How does an antibody grip a surface where greasy side chains lie among carboxylates, lysines and glycine-rich loops? Burying the nonpolar parts also strips water from their polar neighbours, which then need new partners. That was the problem posed by this site on the 16S rRNA (guanine(966)-N(2))-methyltransferase RsmD from Chloroflexota.

Target sequence: MGTQISGGKDRGRRLYSVSADIRPTSQKLRLAIFSILSFLPDSPRVLDLYAGSGTFGLEALSRGAAHADFVEVNARLCKIIHMNIKLLGYQDRAKVIKTKVERSFDTLLTEYEDNFGGHDGGYDLVFLDPPYKNNPWEEVLGNPVWDVLMKPSGVLIAEHSTEMVLKDYYNKLICRQNRNYGDSSITIFKLSAN

Starting antibody Fv: VH: DVKLQESGGGLVQPGGSLKLSCAASGFTFSKFDMSWVRQTPEKRLEWVAYIDSSGSTTYYPDTVKGRFTISRDNAKNTLYLQMNSLKEDTAMYYCARTLSLKGYGFYFRVWGAGTTVTVSS VL: DIQMTQSPSSLSASLGGKVTITCKASQDINKYLAWYQHKPGKGPRLLIHYASLLKPGIPSRFSGSGSGRDYSFSISNLEPEDIATYYCLQFNSPHTFGGGTKLEIK

Co-folded model of the target and the binder:
Amino acid sequence: MGTQISGGKDRGRRLYSVSADIRPTSQKLRLAIFSILSFLPDSPRVLDLYAGSGTFGLEALSRGAAHADFVEVNARLCKIIHMNIKLLGYQDRAKVIKTKVERSFDTLLTEYEDNFGGHDGGYDLVFLDPPYKNNPWEEVLGNPVWDVLMKPSGVLIAEHSTEMVLKDYYNKLICRQNRNYGDSSITIFKLSAN
Amino acid sequence: DVKLQESGGGLVQPGGSLKLSCAASGFTFSKFDMSWVRQTPEKRLEWVAYIDSSGSTTYYPDTVKGRFTISRDNAKNTLYLQMNSLKEDTAMYYCARTLSLKGYGFYFRVWGAGTTVTVSS
Amino acid sequence: DIQMTQSPSSLSASLGGKVTITCKASQDINKYLAWYQHKPGKGPRLLIHYASLLKPGIPSRFSGSGSGRDYSFSISNLEPEDIATYYCLQFNSPHTFGGGTKLEIK
């Protein structure tokens, strides 16, 4: 049974997925995340960290994202993301980067440089839903790279356990909002002003 | 694949002028900011000029401001440094592909092999 | 106007050993720090940027760390090709190089 696209051009399309424990709150939480997209500029660029089968990034593409990058370490999951990209016809607007998130930042910087020459680019939306076991928040959220990889108006959304307390800031990322959905929560960060 | 090749160095008298060139290949030159950085005889590295990808914005440190002019020809994939009124400017001069931070500084991701300028009487 | 103090200015170590070089900034630079390797007759090579991000193709025996004003660069399992001068660069506020560290192998 695959995850279904909930909105946009591909609404109702079923995606390839692994057999996963999909919790009811993750569907409600996912819809809440995508309501936030209405506040982004038209045709946003999206980064899906810890992408899994890629449902967040693919939903964003269905809803009008200009481009989505997917970072996933698991080879089978990367294959599924590629299959879903092909299923929906997004080969020219999507890229899959098979690596650990912590090792992806130089690849992402290289892609930023190649596309924008180090100017006026970056992501409008970054999403991350890491496995909770390793506590990756300080290393990922505290990385100074976000000052380059995110647009000044960009938003970073972290999905985490409700029992996990994220800091009010990590380097230049400032918490703007926290929303609880049962056992899972999202915390919304923006870059601080200079 | 990315290659930066400096040329035009040499021996020059104090007060003289010299123009350095840097040929770029293996990337889309017109997309990238560029800089000149020098290494003094004391082995210190000093940035000496910056130019943005379009050529419209330039920056210089006070030590060379008014004497040095950075320029670029995007059709020829070439960066230039015009150096006038030379004095304590003996150094190895490097051309560097530059990544700029929004509202902050910049750093150098790719360097050429350099060209030597010697100012002596 | 950020000053960078790099230590030591020179260093001698054995093959297979480990060395550590430090850079101290006059003010907080928020991990906007790069480490370069420079060999005679060649241009400098970027090894590490954002204090700890290793460039692709650079051996994992090179590492960087630090925050605020205090930063370190280390090479483990020293090899003959590591003979070079090493420089830090802060790029938080248009930039300052450290004075360099010449590494020699005994």

All structures here were computed, and every gain or loss in binding reflects a model's assessment of the interface rather than a measurement. Numbering runs sequentially along each chain, and antibody residues are labelled heavy or light.

Carrying heavy K102R and light S52Y, the first mutant was predicted to bind more strongly than the starting design. In CDR-H3, the lysine had hydrogen bonded to the backbone of target G121. Arginine, with its fan of donors, also reached the backbones of target D147, V148 and M150 and lay against V148 and P152. In CDR-L2, tyrosine replaced an idle serine and bonded to target N143 and the E102 backbone. Either could have helped, and both were carried forward as the running best.

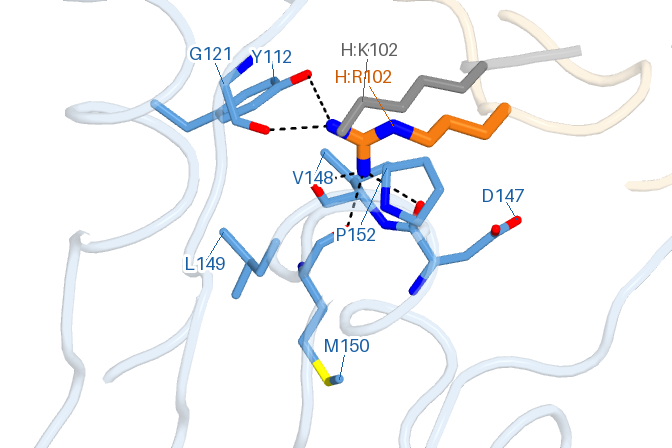
Heavy K102R, with the old side chain gray, the new one orange and target residues including G121, D147, V148 and M150 blue. The close-ups each come from a single predicted structure, whose polar contacts are dashed; only those that persist from model to model count as bonds in the text.

Modeling suggested that, upon heavy F32L and heavy S53I, the binder lost much of its affinity. The CDR-H1 phenylalanine had rested against target E113 and G117, while the CDR-H2 serine only grazed target H119. A flat ring may suit a glycine surface better than leucine does, but the mutant could not be placed reliably, and the two changes could not be separated.

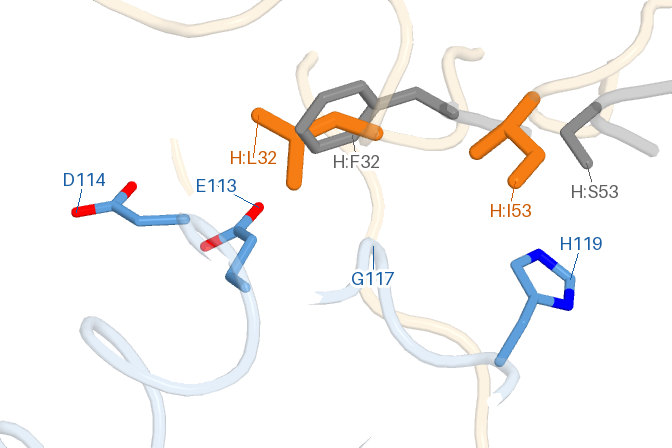
Heavy F32L and S53I near target E113, G117 and H119.

The model suggested that heavy S100N severely hindered recognition. This CDR-H3 serine had only brushed target G118, so its contacts did not explain why the mutant had no dependable binding mode. Perhaps the loop needed a small residue to hold its shape.

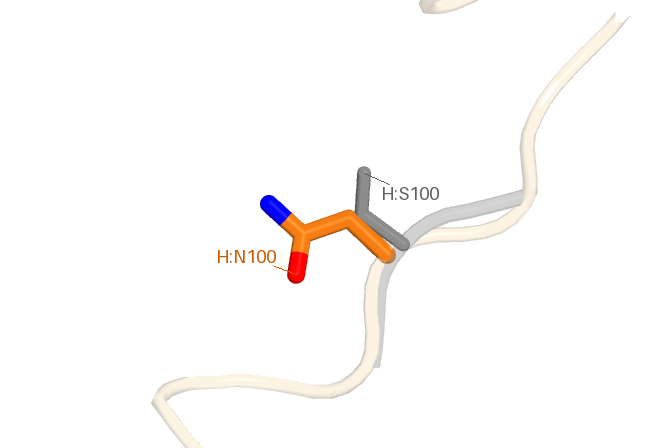
Heavy S100N, with no target residue close enough to be drawn.

With heavy D33E and light N30Q, the predicted interaction was far weaker than that of the running best. The CDR-H1 aspartate had touched and hydrogen bonded to target H119, and the CDR-L1 asparagine had bonded to target N171. Each change kept the functional group but added a methylene. The docking became uncertain, suggesting that at least one bond depended on the shorter reach.

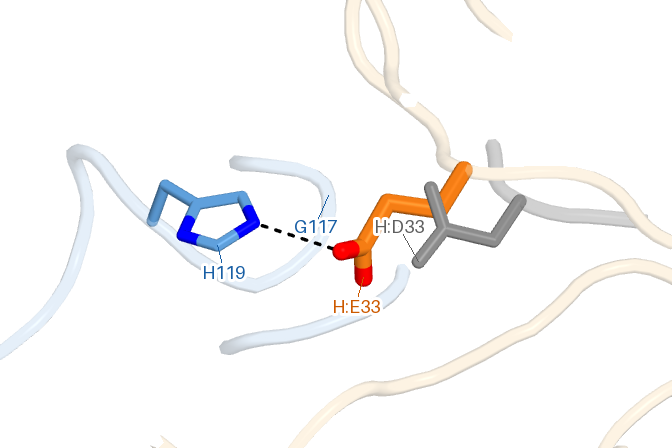
Heavy D33E beside target G117 and H119.

Upon heavy S53N and heavy R97W, modelled affinity fell steeply. The asparagine made fuller contact with target H119 than serine had. In CDR-H3, however, the arginine's salt bridge to target E113 gave way to a glancing touch from tryptophan. Leaving that carboxylate with one less charged partner was the likelier cost.

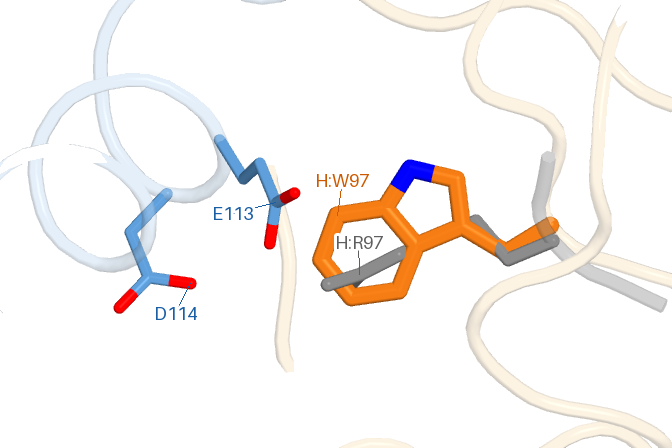
Heavy R97W beside target E113 and D114.

Light Y52T with light L53I was predicted to impair recognition greatly. Threonine lost the tyrosine's bonds to target E102 and N143, while isoleucine kept the leucine's contacts with target F105 and D106. Light K55 even gained a salt bridge to D106. The lost bonds may have mattered, or two adjacent beta-branched residues may have strained CDR-L2.

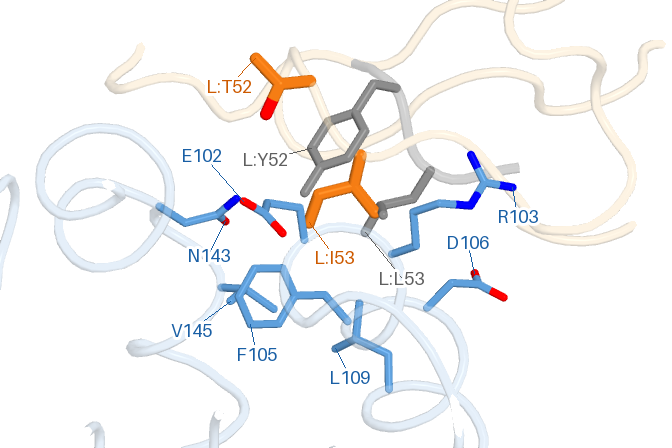
Light Y52T and L53I near target E102, F105, D106 and N143.

Carrying heavy R102K and light Y52K, the binder formed a weaker modelled interaction than the running best. Heavy K102 made plenty of contacts, including bonds to target Y112, D147, V148 and M150, but missed G121. Light K52 traded the tyrosine's hydrogen bonds for a salt bridge with target E139, and heavy F32 slipped off target E113. The new contacts apparently did not repay the losses.

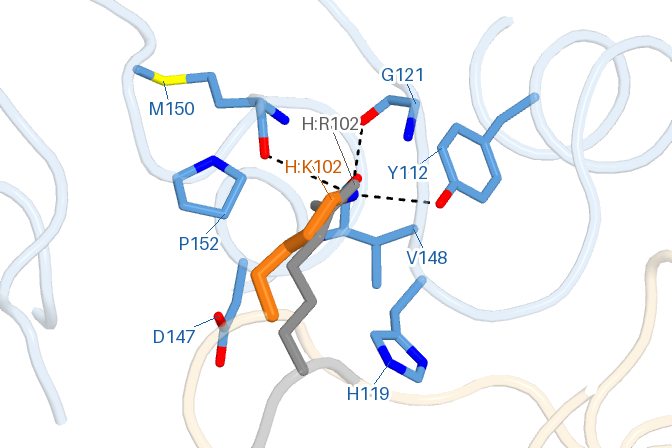
Heavy R102K among target Y112, G121, D147, V148 and M150.

Modeling suggested a large loss of affinity upon light Y32F and light Y50G, with no trustworthy arrangement of the complex. Light Y32 had leaned on target P144 and bonded to K172, while light Y50 had covered target L109, P144 and V145. One change removed a hydroxyl and the other an entire ring. Uncovering that nonpolar patch was plausibly the greater harm, though neither was tested alone.

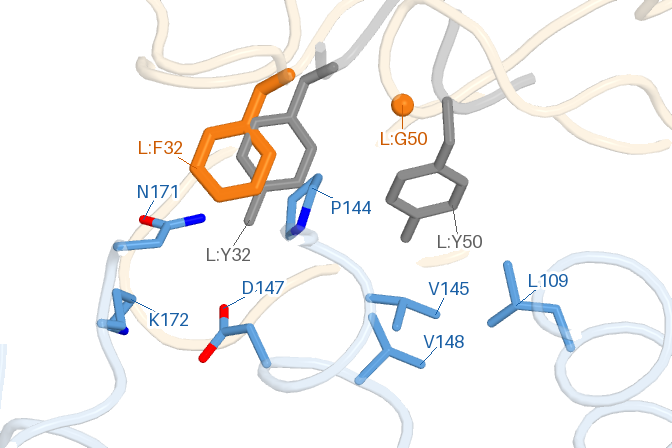
Light Y32F and Y50G near target L109, P144, V145 and K172.

In the model, light N30H strongly hindered recognition. The asparagine had bonded to target N171, and the mutant found no convincing fit. Histidine can hydrogen bond too, but it is bulkier and positions its polar atoms differently. Together with the earlier glutamine, this pointed to a need for asparagine's particular geometry.

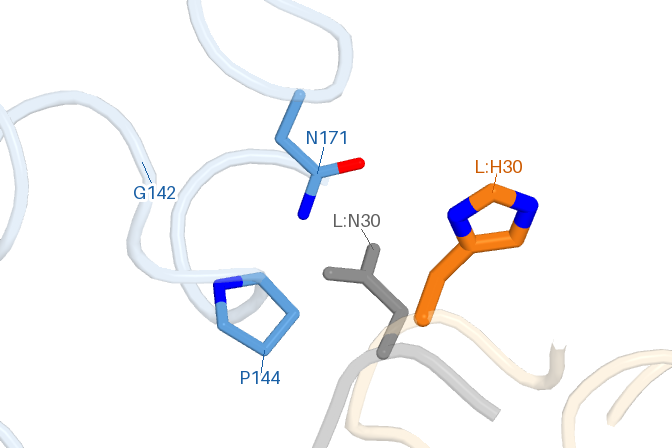
Light N30H near target G142, P144 and N171.

With heavy L101R, the predicted interaction was far stronger than that of the running best. The CDR-H3 leucine had hardly reached target V148. Arginine lay against it and formed a salt bridge with target D147, apparently outweighing the repulsion from nearby target K172. Heavy L99 also gained contact with target Y112, and light Y32 with K172. This mutant became the running best.

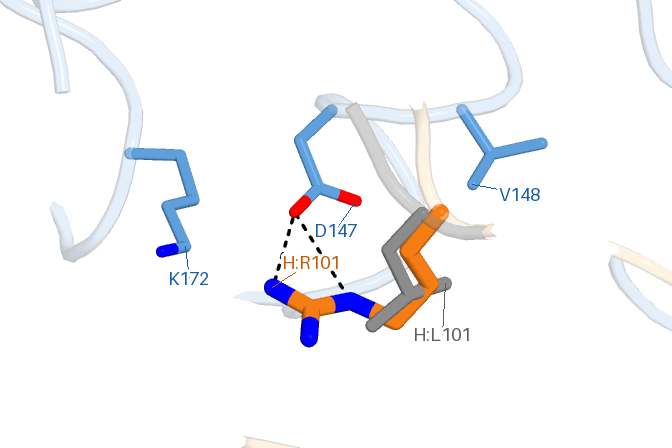
Heavy L101R beside target D147, V148 and K172.

Upon heavy L99F, the binder gained predicted affinity. Leucine had touched target Y112, whereas phenylalanine spanned Y112, E113 and V148. The broader ring probably filled this partly nonpolar space better, although heavy R102 lost contact with target P152. The change was kept.

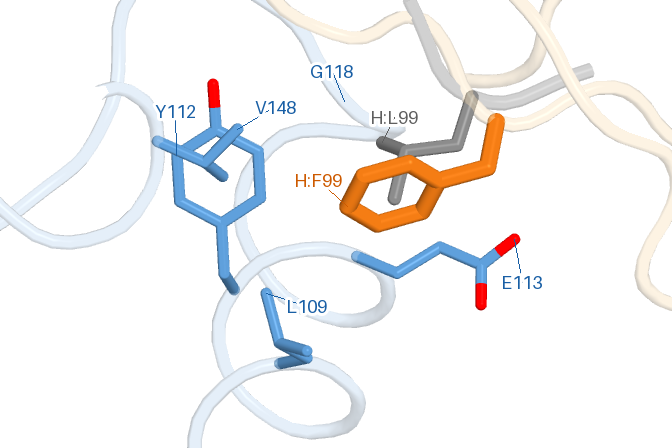
Heavy L99F among target Y112, E113 and V148.

The model suggested that heavy R101K sharply reduced recognition. Lysine lost both the salt bridge to target D147 and the contact with V148, yet stayed near the like charge of K172. Positive charge alone was not enough, so arginine's length and flat guanidinium group probably mattered.

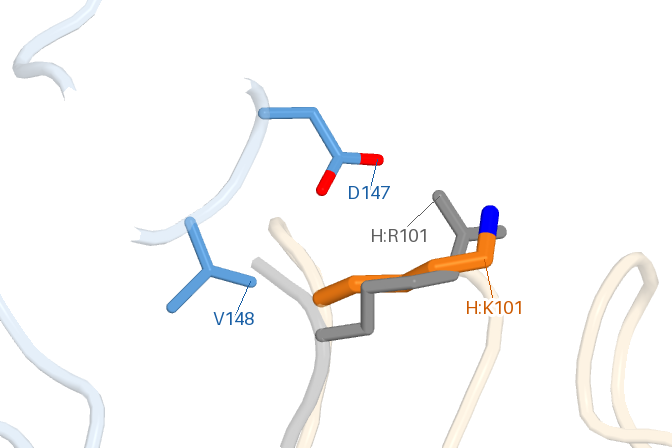
Heavy R101K beside target D147 and V148.

Carrying heavy T98L and light P56G, the binder was predicted to interact more strongly than the running best. The CDR-H3 threonine had no consistent contact, and leucine only skimmed target E113. In CDR-L2, proline had grazed target D106, while glycine hydrogen bonded to it through the backbone, plausibly using the NH that proline lacks. Heavy F99 also reached target L109, and light H49 reached D106. Both changes were carried forward, their separate contributions unknown.

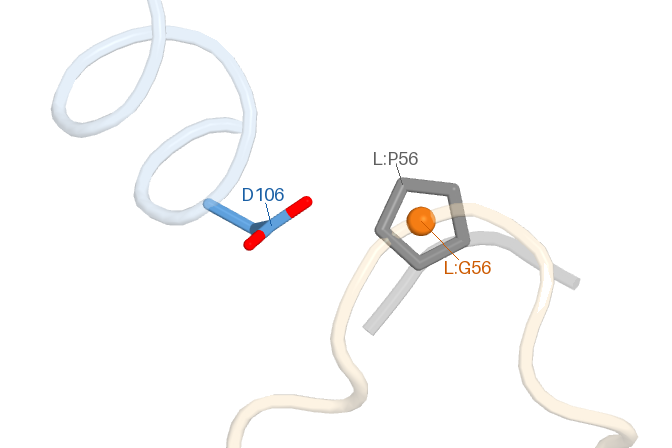
Light P56G beside target D106.

Modeling suggested that, upon light Y52S, the binder retained about the same affinity. That was despite losing the tyrosine's contacts with target E102, R103 and N143. Those evidently added little here, hinting that heavy K102R drove the first gain and that lost tyrosine bonds alone did not explain the Y52T and L53I result. The running best kept its tyrosine.

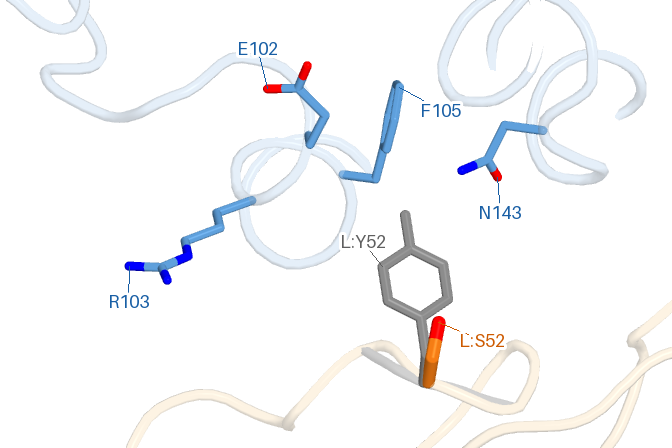
Light Y52S near target E102, R103 and N143.

Heavy S100N with light G56Y was predicted to hinder recognition badly. Heavy N100 remained at the fringe of the interface, and light Y56 kept the backbone bond to target D106. Elsewhere, heavy R109 lost its close packing with target E113, and light Y32 and Y52 lost bonds to the backbones of target P144 and E102. Since S100N had already done badly alone, the tyrosine could not be judged.

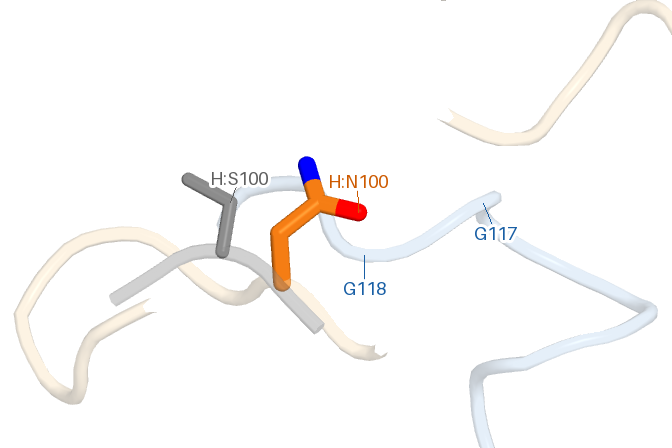
Heavy S100N near target G117 and G118, with the old binder laid onto the new pose.

With heavy R102P and light L53Y, the modelled interaction was far weaker than that of the running best, and its geometry was unresolved. Proline could donate none of the arginine's bonds to the backbones of target G121, D147, V148 and M150, and it restricts loop shape. Tyrosine may also have crowded target F105, where the leucine had sat.

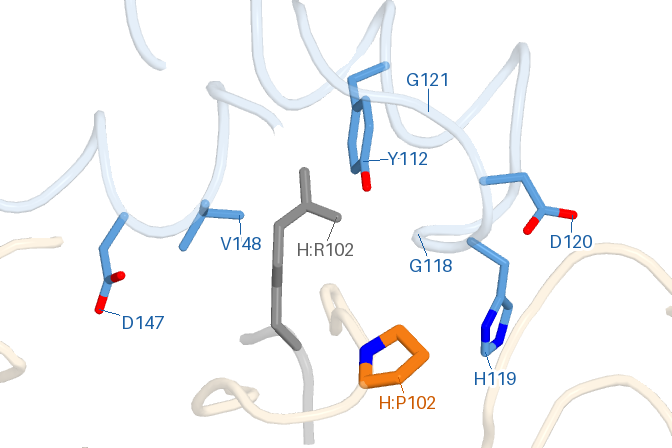
Heavy R102P near target G121, D147 and V148.

The best design overall carried heavy T98L, L99F, L101R and K102R with light S52Y and P56G. It was predicted to bind far better than the start, with a confidently modelled interface.

Final Fv: VH: DVKLQESGGGLVQPGGSLKLSCAASGFTFSKFDMSWVRQTPEKRLEWVAYIDSSGSTTYYPDTVKGRFTISRDNAKNTLYLQMNSLKEDTAMYYCARLFSRRGYGFYFRVWGAGTTVTVSS VL: DIQMTQSPSSLSASLGGKVTITCKASQDINKYLAWYQHKPGKGPRLLIHYAYLLKGGIPSRFSGSGSGRDYSFSISNLEPEDIATYYCLQFNSPHTFGGGTKLEIK

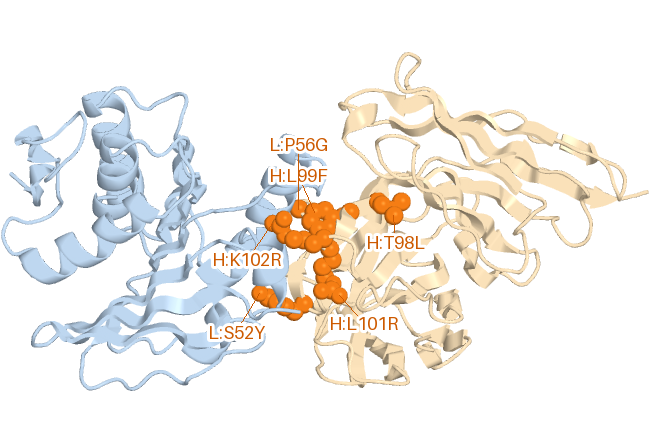
The final complex, with the target pale blue, the binder pale orange and side chains that differ from the start as orange spheres.

For this target, the predictions favored a CDR-H3 with arginine at heavy 101 to pair with target D147, and phenylalanine at heavy 99 to cover target L109, Y112 and V148. These had the clearest support. Changes made in pairs also favored arginine at heavy 102 for the target's backbone carbonyls, arginine at heavy 97 for target E113, and leucine at heavy 98 together with glycine at light 56.

Around that core, the predictions favored keeping asparagine at light 30 and serine at heavy 100. Less directly, they supported heavy F32 and D33 against the target's G117 to H119 loop, light Y32 and Y50 around target P144, and light L53 against target F105. Light 52 accepted either tyrosine or serine. The things to avoid were lysine in place of the CDR-H3 arginines at 101 and 102, bulkier replacements for short polar residues at light 30 and heavy 100, and stripping aromatic cover from the nonpolar patch.